How can a nanobody grip a surface where oily and aromatic side chains lie beside charged ones? The target, a bacterial HNH/Endo VII superfamily nuclease toxin domain-containing protein, poses this problem across its strands and helices. Nothing here was measured: all structures and effects on binding are a model's predictions.

Target: MGGRGTFAVGNKVPYSYETVGTIDGVKVLQGTSGKHGLPEEAHSSVAYIKLKPDGTFHEMRFYNEHHYLITEIAYHPEPNLNNGNRTENILHVHEYPQQDNFRIRPAHRITKQEYEKYKKFFKGVPKIEKW

Starting nanobody: QVQLVESGGGLVQAGGSLRLSCAASGSDDLFQQMGWYRQAPGKQRELVAAIFIGGSTVYGDFVKGRFTISRGNAKNTVYLQMNSLSVEDTAVYYCAALDFGGGDDSAVYWGQGTQVTVSS

Predicted complex (target, then binder):
């Protein structure tokens, strides 16, 4: 579940994420005050990782030079990419082509090229052997 | 080293069409996004179109359905089909490729630019 931070006028409830580690130089964040996802806007980094409580990979988000979310790699069920299966975790990628509408987030199963490039971040994810 | 090579620019009459091509050389690197930006004299560079590795596309508002970005069969090749061109489309068009490095800031590679001139 990705959270949206708001900086809207009027209700400026501070929210924060804390860095709880790094994997190959990429910060691992944990939300505070009930936040469970990674932010839609970054402060200073081009990518962040969230792990599940048991330390396995949950998601990684990438941000453009203006700090808006553009790509997410996630490891959880995605029925639309898995014949309706709601329990099997699969690696998949969401793309965010519209900076002002993060509801538009088309997805695909991770490709071999994406997997080989980013697998160093996928702690605890079973190896993908068939492509 | 990565090099982006553009082609297809030139002079065209208003209402005409051009097809820009961009190919990356010097690497088999995965680029999560490739696209086109343009810059007219005295203006800031602006997004024309980009395509993600998964096929999603984004267009600048001024495109209004006139341009189409696509990937070629060759690895790391993109095309920009530009239809219904007007004098306001006159600019230098730059190919760009976005590489999400593992742990570093993203790298943006730029082509040298190709001039598109639309005559009335």
């Amino acid at each position: 579940m990705g959270g949206r931070g708001t900086f809207a006028v009027g209700n400026k409830v501070p929210y924060s994420y804390e860095t709880v580690g790094t994997i190959d130089g990429v910060k691992v964040l944990q939300g505070t005050s009930g936040k469970h996802g990674l932010p839609e806007e970054a402060h200073s980094s081009v990518a962040y990782i969230k792990l599940k409580p048991d330390g396995t990979f949950h998601e990684m988000r990438f941000y453009n030079e203006h700090h808006y979310l553009i790509t997410e790699i996630a490891y959880h069920p995605e029925p639309n990419l898995n014949n309706g299966n709601r329990t099997e975790n699969i690696l998949h990628v969401h793309e965010y082509p519209q900076q002002d509408n993060f509801r538009i987030r088309p997805a695909h199963r991770i490709t071999k090229q994406e997997y080989e490039k980013y697998k160093k971040f996928f702690k605890g994810v079973p190896k993908i052997e068939k492509w | 080293q990565v090099q982006l090579v553009e082609s297809g620019g030139g002079l065209v009459q208003a209402g005409g069409s051009l097809r820009l091509s961009c190919a990356a050389s010097g690497s088999d690197d995965l680029f999560q996004q490739m696209g086109w930006y343009r810059q007219a004299p005295g203006k800031q560079r602006e997004l024309v179109a980009a395509i993600f590795i998964g096929g999603s596309t984004v267009y600048g508002d001024f495109v209004k359905g006139r341009f189409t970005i696509s990937r070629g069969n060759a690895k790391n090749t993109v095309y920009l089909q530009m239809n219904s061109l007007s004098v306001e489309d006159t600019a230098v068009y730059y190919c760009a490729a976005l590489d999400f490095g593992g742990g570093d800031d993203s790298a943006v590679y730029w082509g040298q630019g190709t001039q598109v001139t639309v005559s009335s």

Numbering is sequential along each chain, not by an antibody scheme. Initially, binder CDR1 meets the target helix around E114, CDR2 lies against target E95 and P97, and CDR3 covers target F62, I70 and Y118 while pairing its D99 with target K117.

What does L30→V + Q32→F + F52→T do to the starting design?

Result: It ranks far lower. Binder L30 originally rests on target Q113 and E114, and F52 on target I70, E95 and P97, while Q32 makes little contact. Shrinking two packing residues may be responsible, but the variant has no reliable pose.

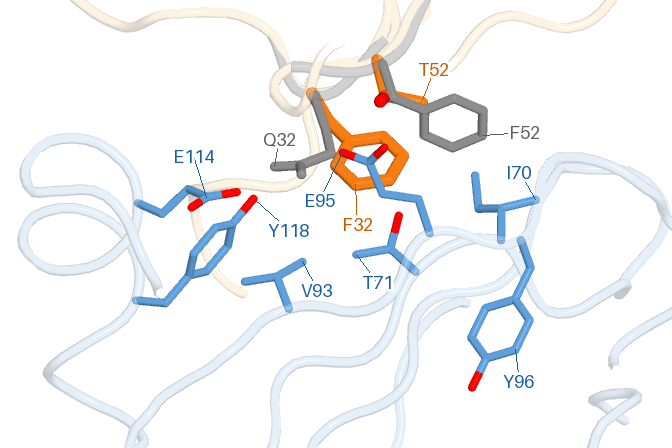
Q32→F and F52→T overlaid on the earlier pose near target I70, E95 and Y118, with old side chains gray, new ones orange and target residues blue. Throughout, dashed lines are the polar contacts of just the one model drawn; the description keeps to bonds found in a majority of the models.

How does F52→N + F100→H compare with the start?

Result: This is a large predicted loss, with no trustworthy placement. Both binder phenylalanines cover target I70, and F100 also meets F62 and Y118. Polar replacements probably suit this greasy surface poorly.

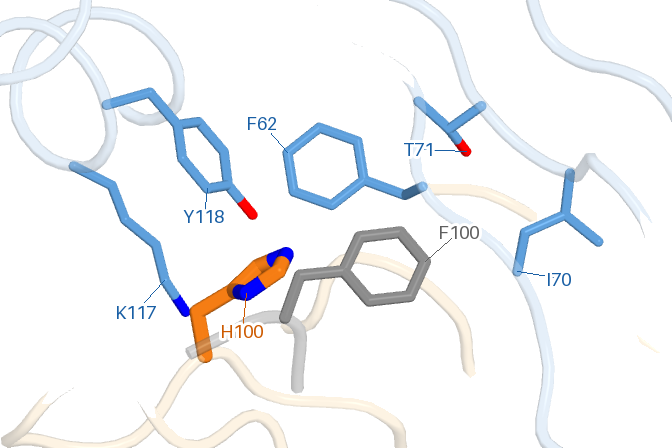
F100→H laid onto the earlier pose beside target F62, I70 and Y118.

What about I53→R + G54→N + S56→Y?

Result: The design scores far below the start. Binder I53 ordinarily touches target E114, while G54 and S56 hydrogen-bond to target E95. Three larger residues may crowd this close approach, though their placement is uncertain.

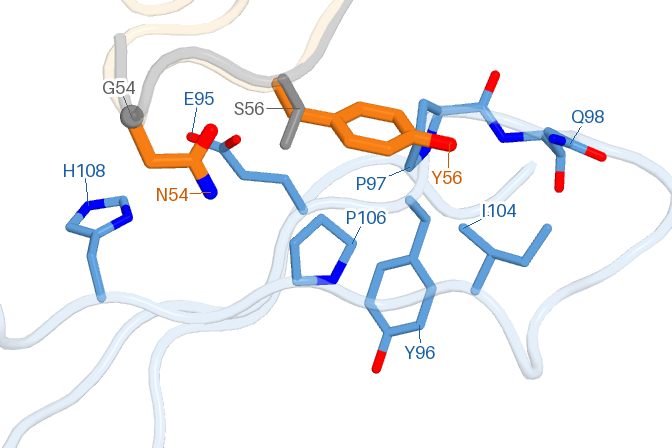
S56→Y and G54→N on the earlier pose, near target E95, P97 and H108.

How does the start respond to S56→A + L98→H + F100→L?

Result: A large predicted gain makes this the best design so far, and all three mutations carry forward. Binder A56 gives up serine's side-chain hydrogen bond to target E95, keeps the backbone one and adds packing against P97. L100 retains contact with target F62 and I70 and a backbone bond to Y118, but stops packing against that tyrosine. H98 only grazes target E65, as leucine grazed I70. Smaller side chains may seat the loops better, but no single mutation can be credited.

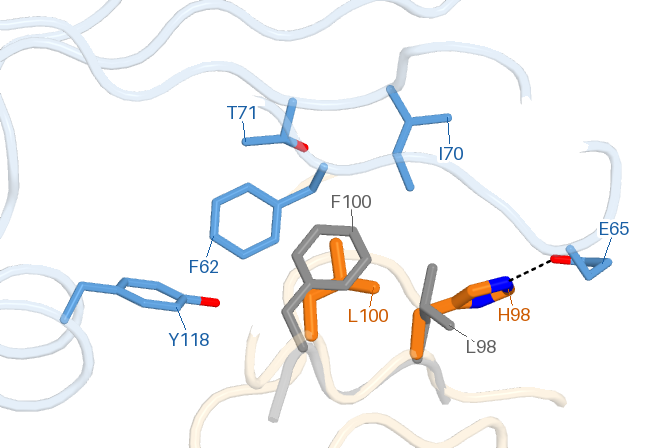
F100→L and L98→H with target F62, E65, I70 and Y118.

What follows from adding F52→I + G102→V?

Result: The pair is predicted to be very harmful, and no dependable pose emerges. Isoleucine may not reproduce the binder ring's broad contact with target I70, E95 and P97, or valine may crowd the place where G102 skims target V46 and F62.

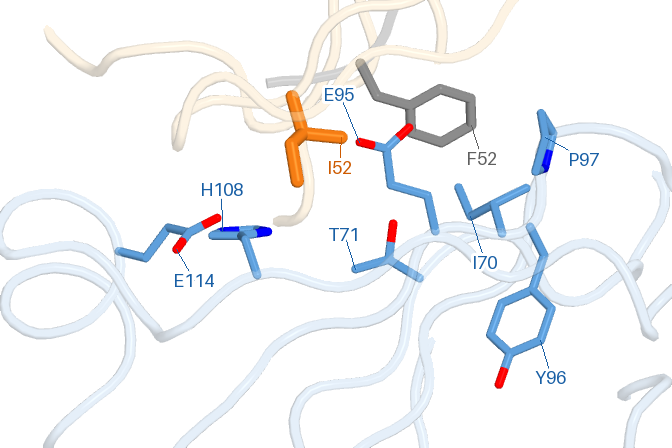
F52→I among target I70, E95 and P97.

Where does Q32→I + D105→E rank?

Result: It ranks lower than the best design so far. Binder Q32, which now hydrogen-bonds to target Y118, trades that bond for packing against F62, I70 and Y118. Position 105 loses its faint contact with target K120. The binder shifts, bringing L100 onto target V26 and F121 and A107 onto target V46, yet the added packing apparently does not compensate.

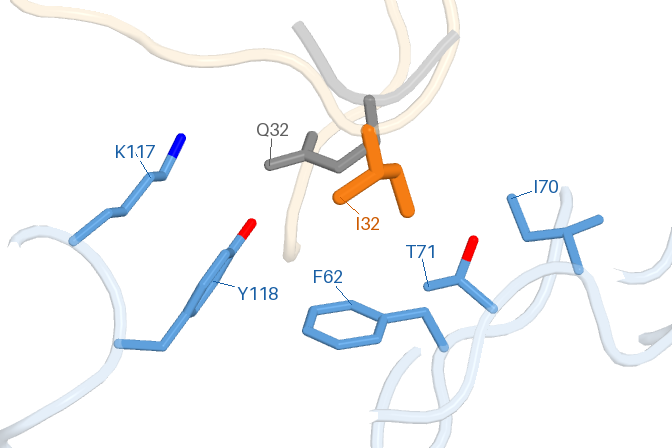
Q32→I beside target F62, I70 and Y118.

What is the effect of V58→I + G102→I?

Result: It is a predicted loss. Either residue at binder position 58 rests on target P97, and I102 reaches target Y118 and F121 where glycine made only glancing contacts. These contacts do not explain the decline.

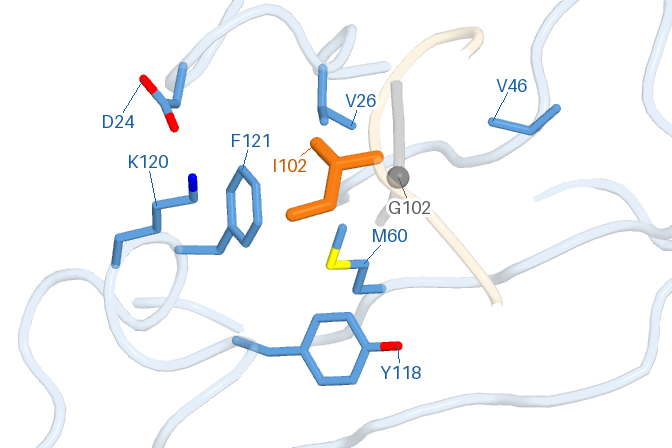
G102→I near target V26, Y118 and F121.

How does F52→T + I53→L + G54→S fare?

Result: It scores far below the best design so far. Binder T52 and S54 hydrogen-bond to target E95, and L53 touches Q113 as well as E114, but the ring's packing against I70 and P97 disappears. The pose moves, giving binder Q32 and Q33 new packing while L30 leaves target E114 and positions 54 and 56 lose their backbone bonds to E95. The new contacts seem poor substitutes.

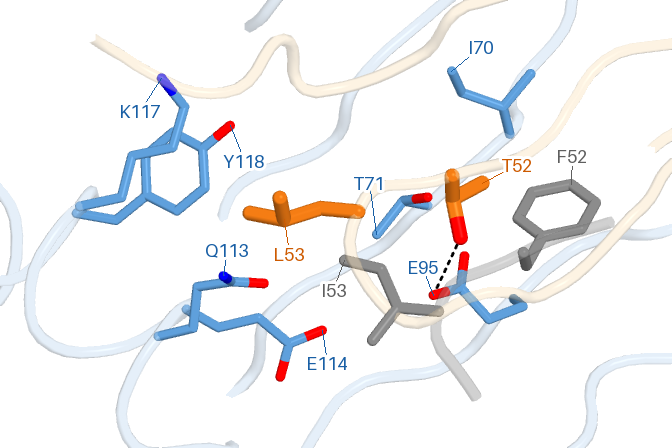
F52→T and I53→L with target I70, E95, Q113 and E114.

What happens with L30→V + L100→G?

Result: The model predicts a large loss and cannot place the binder confidently. Binder L30 had covered target Q113, E114 and K117, and L100 target F62 and I70, so shortening both plausibly strips packing from two patches.

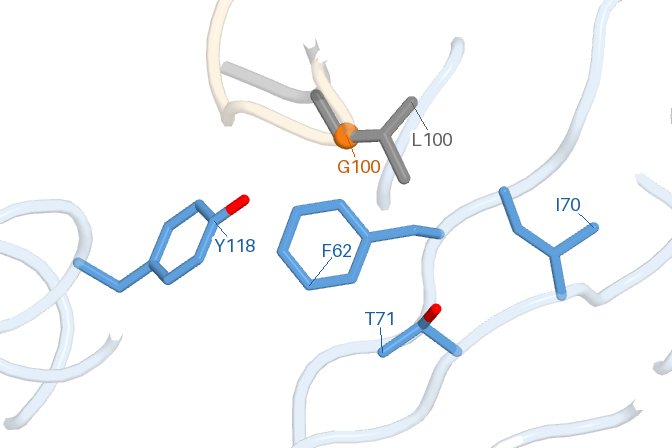
L100→G beside target F62, I70 and Y118.

And with L30→W + G54→L?

Result: This design also ranks far lower, its pose unresolved. Tryptophan may be too bulky for binder L30's place on the target helix, or leucine may obstruct G54's backbone bond to target E95.

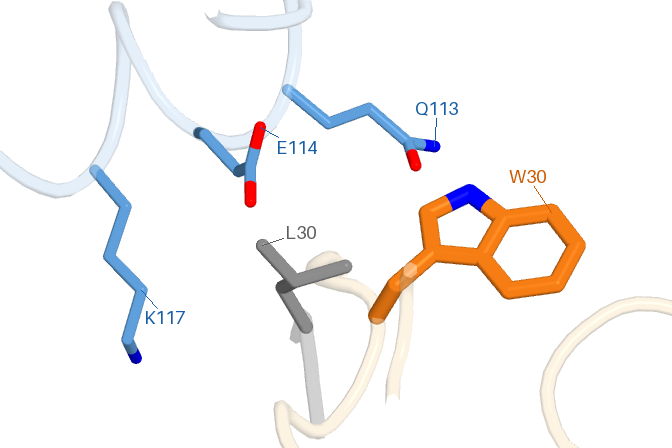
L30→W superimposed on the earlier pose at target Q113, E114 and K117.

How does G54→N + H98→R change the ranking?

Result: It falls far below the best design so far, without a credible pose. Binder H98 hardly reaches target E65, whereas G54 bonds to target E95. That casts suspicion on replacing glycine, which permits unusually tight turns, though arginine could also contribute.

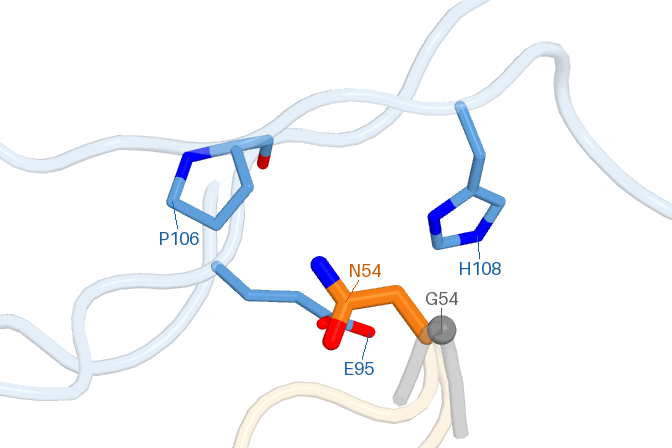
G54→N on the earlier pose beside target E95, P106 and H108.

What does H98→G + L100→R do?

Result: It is predicted to be strongly harmful, and the geometry is uncertain. Arginine brings charge to where binder L100 covers target F62 and I70, which cannot neutralize it. Glycine at the lightly contacting position 98 might also loosen CDR3.

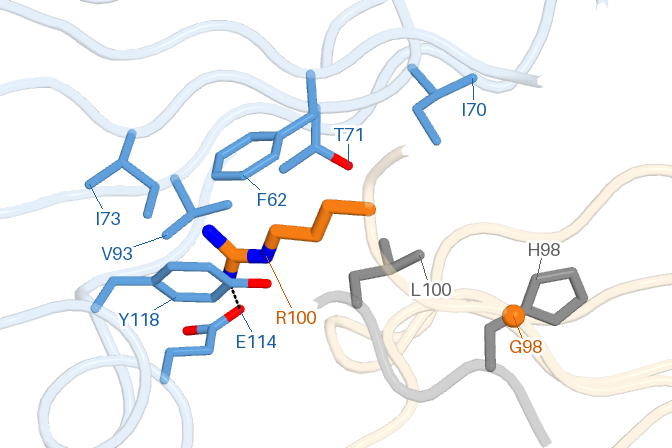
L100→R and H98→G near target F62, I70 and Y118.

Where does F52→N + A56→M + G101→Y land?

Result: It ranks far lower, with no convincing pose. The binder loses the ring covering target I70, while gaining bulk where A56 fits against target E95 and P97 and where G101 brushes target F62 and F121. Any of these could be costly.

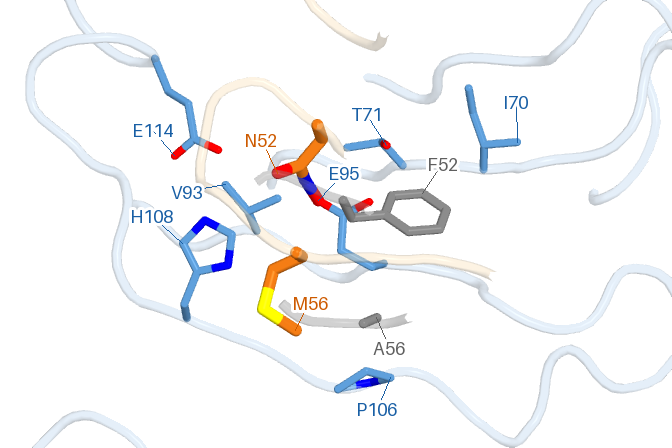
F52→N and A56→M with target I70, E95 and H108.

What comes of Q32→E + I53→H?

Result: The pair is predicted to be helpful and carries forward in the new best design so far. Binder E32 keeps the hydrogen bond to target Y118, packs against that residue and adds a salt bridge to K117. H53 preserves contact with target E114 and gains a hydrogen bond to T111. Both appear to add a matched polar partner while keeping an existing contact, though their separate contributions are unknown.

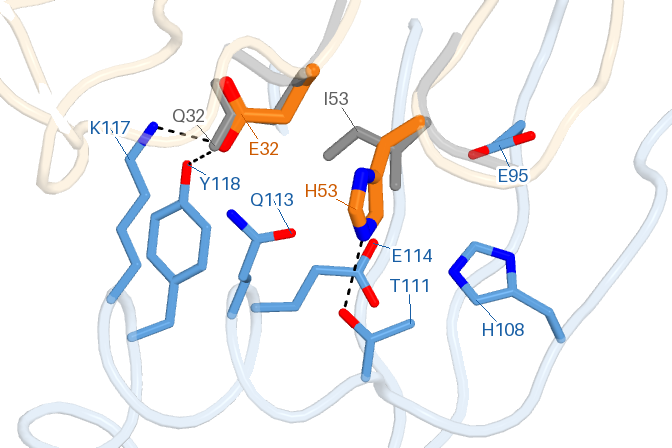
I53→H and Q32→E with target T111, E114, K117 and Y118.

How does this design respond to L100→G + G103→R?

Result: The predicted loss is large. Binder G100 scarcely reaches target F62 and Y118, where leucine sat against F62 and I70. R103, like the glycine it replaces, only skirts target V46. The missing hydrophobic side chain is the likelier cause.

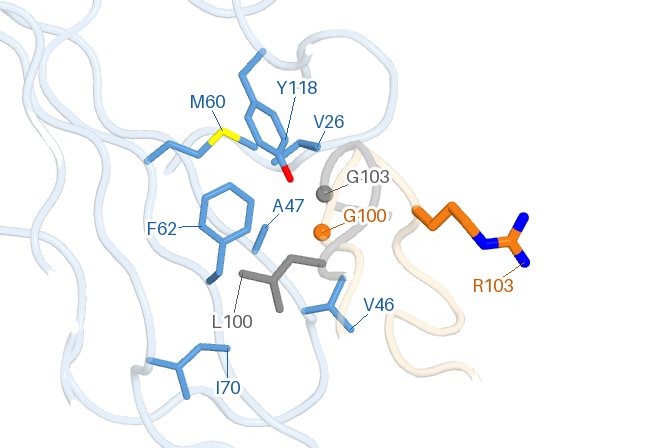
L100→G and G103→R near target V46, F62 and I70.

What is the outcome of E32→V + F52→H + V58→A?

Result: It scores far below the best design so far. Binder V32 touches target F62 and T71 but forfeits the bonds to K117 and Y118. H52 still meets target E95 and P97, exchanging packing against I70 and Y96 for a hydrogen bond to I70's backbone. A58 stays on target P97, while binder L100 leaves I70. Lost charge pairing and poorer coverage of I70 may both matter.

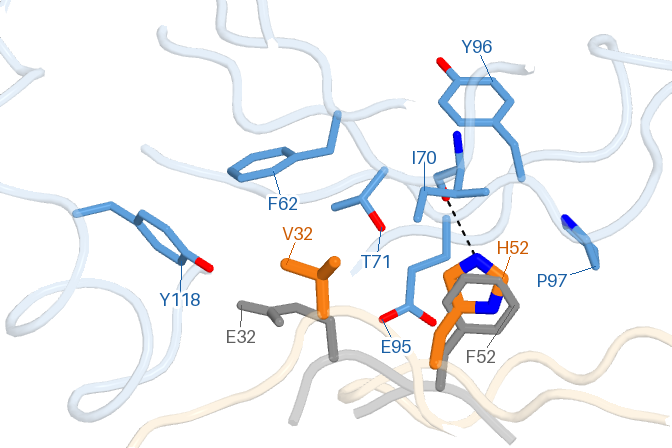
F52→H and E32→V among target F62, I70, E95 and Y118.

The best design overall ranks far higher than the start and has a confidently modelled interface. It carries Q32→E + I53→H + S56→A + L98→H + F100→L.

Final nanobody: QVQLVESGGGLVQAGGSLRLSCAASGSDDLFEQMGWYRQAPGKQRELVAAIFHGGATVYGDFVKGRFTISRGNAKNTVYLQMNSLSVEDTAVYYCAAHDLGGGDDSAVYWGQGTQVTVSS

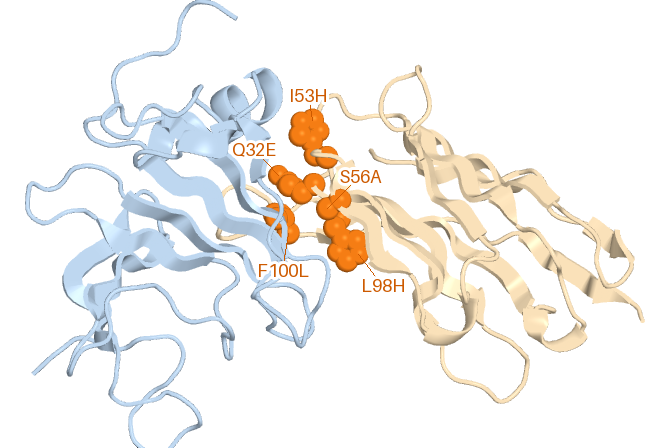
The whole final complex, with the target pale blue, the binder pale orange and side chains that differ from the start as orange spheres.

The predictions favor a hydrophobic center with matched polar contacts around it. Binder position 52 suits phenylalanine, spanning target I70, E95, Y96 and P97, and position 100 suits leucine against target F62 and I70. Binder L30 covers the target helix and V58 meets target P97. Small binder residues, G54 and A56, make backbone bonds to target E95, as G101 does to target Y118. Acidic binder E32 and D99 pair with target K117, and H53 offers a hydrogen bond to target T111.

Because the mutations come in groups, each preference is an inference. With that caution, the predictions favor avoiding replacements of binder F52, L30 or G54, glycine or polar residues at 100, hydrophobic residues at 32, and added bulk at 56 or along the CDR3 glycines.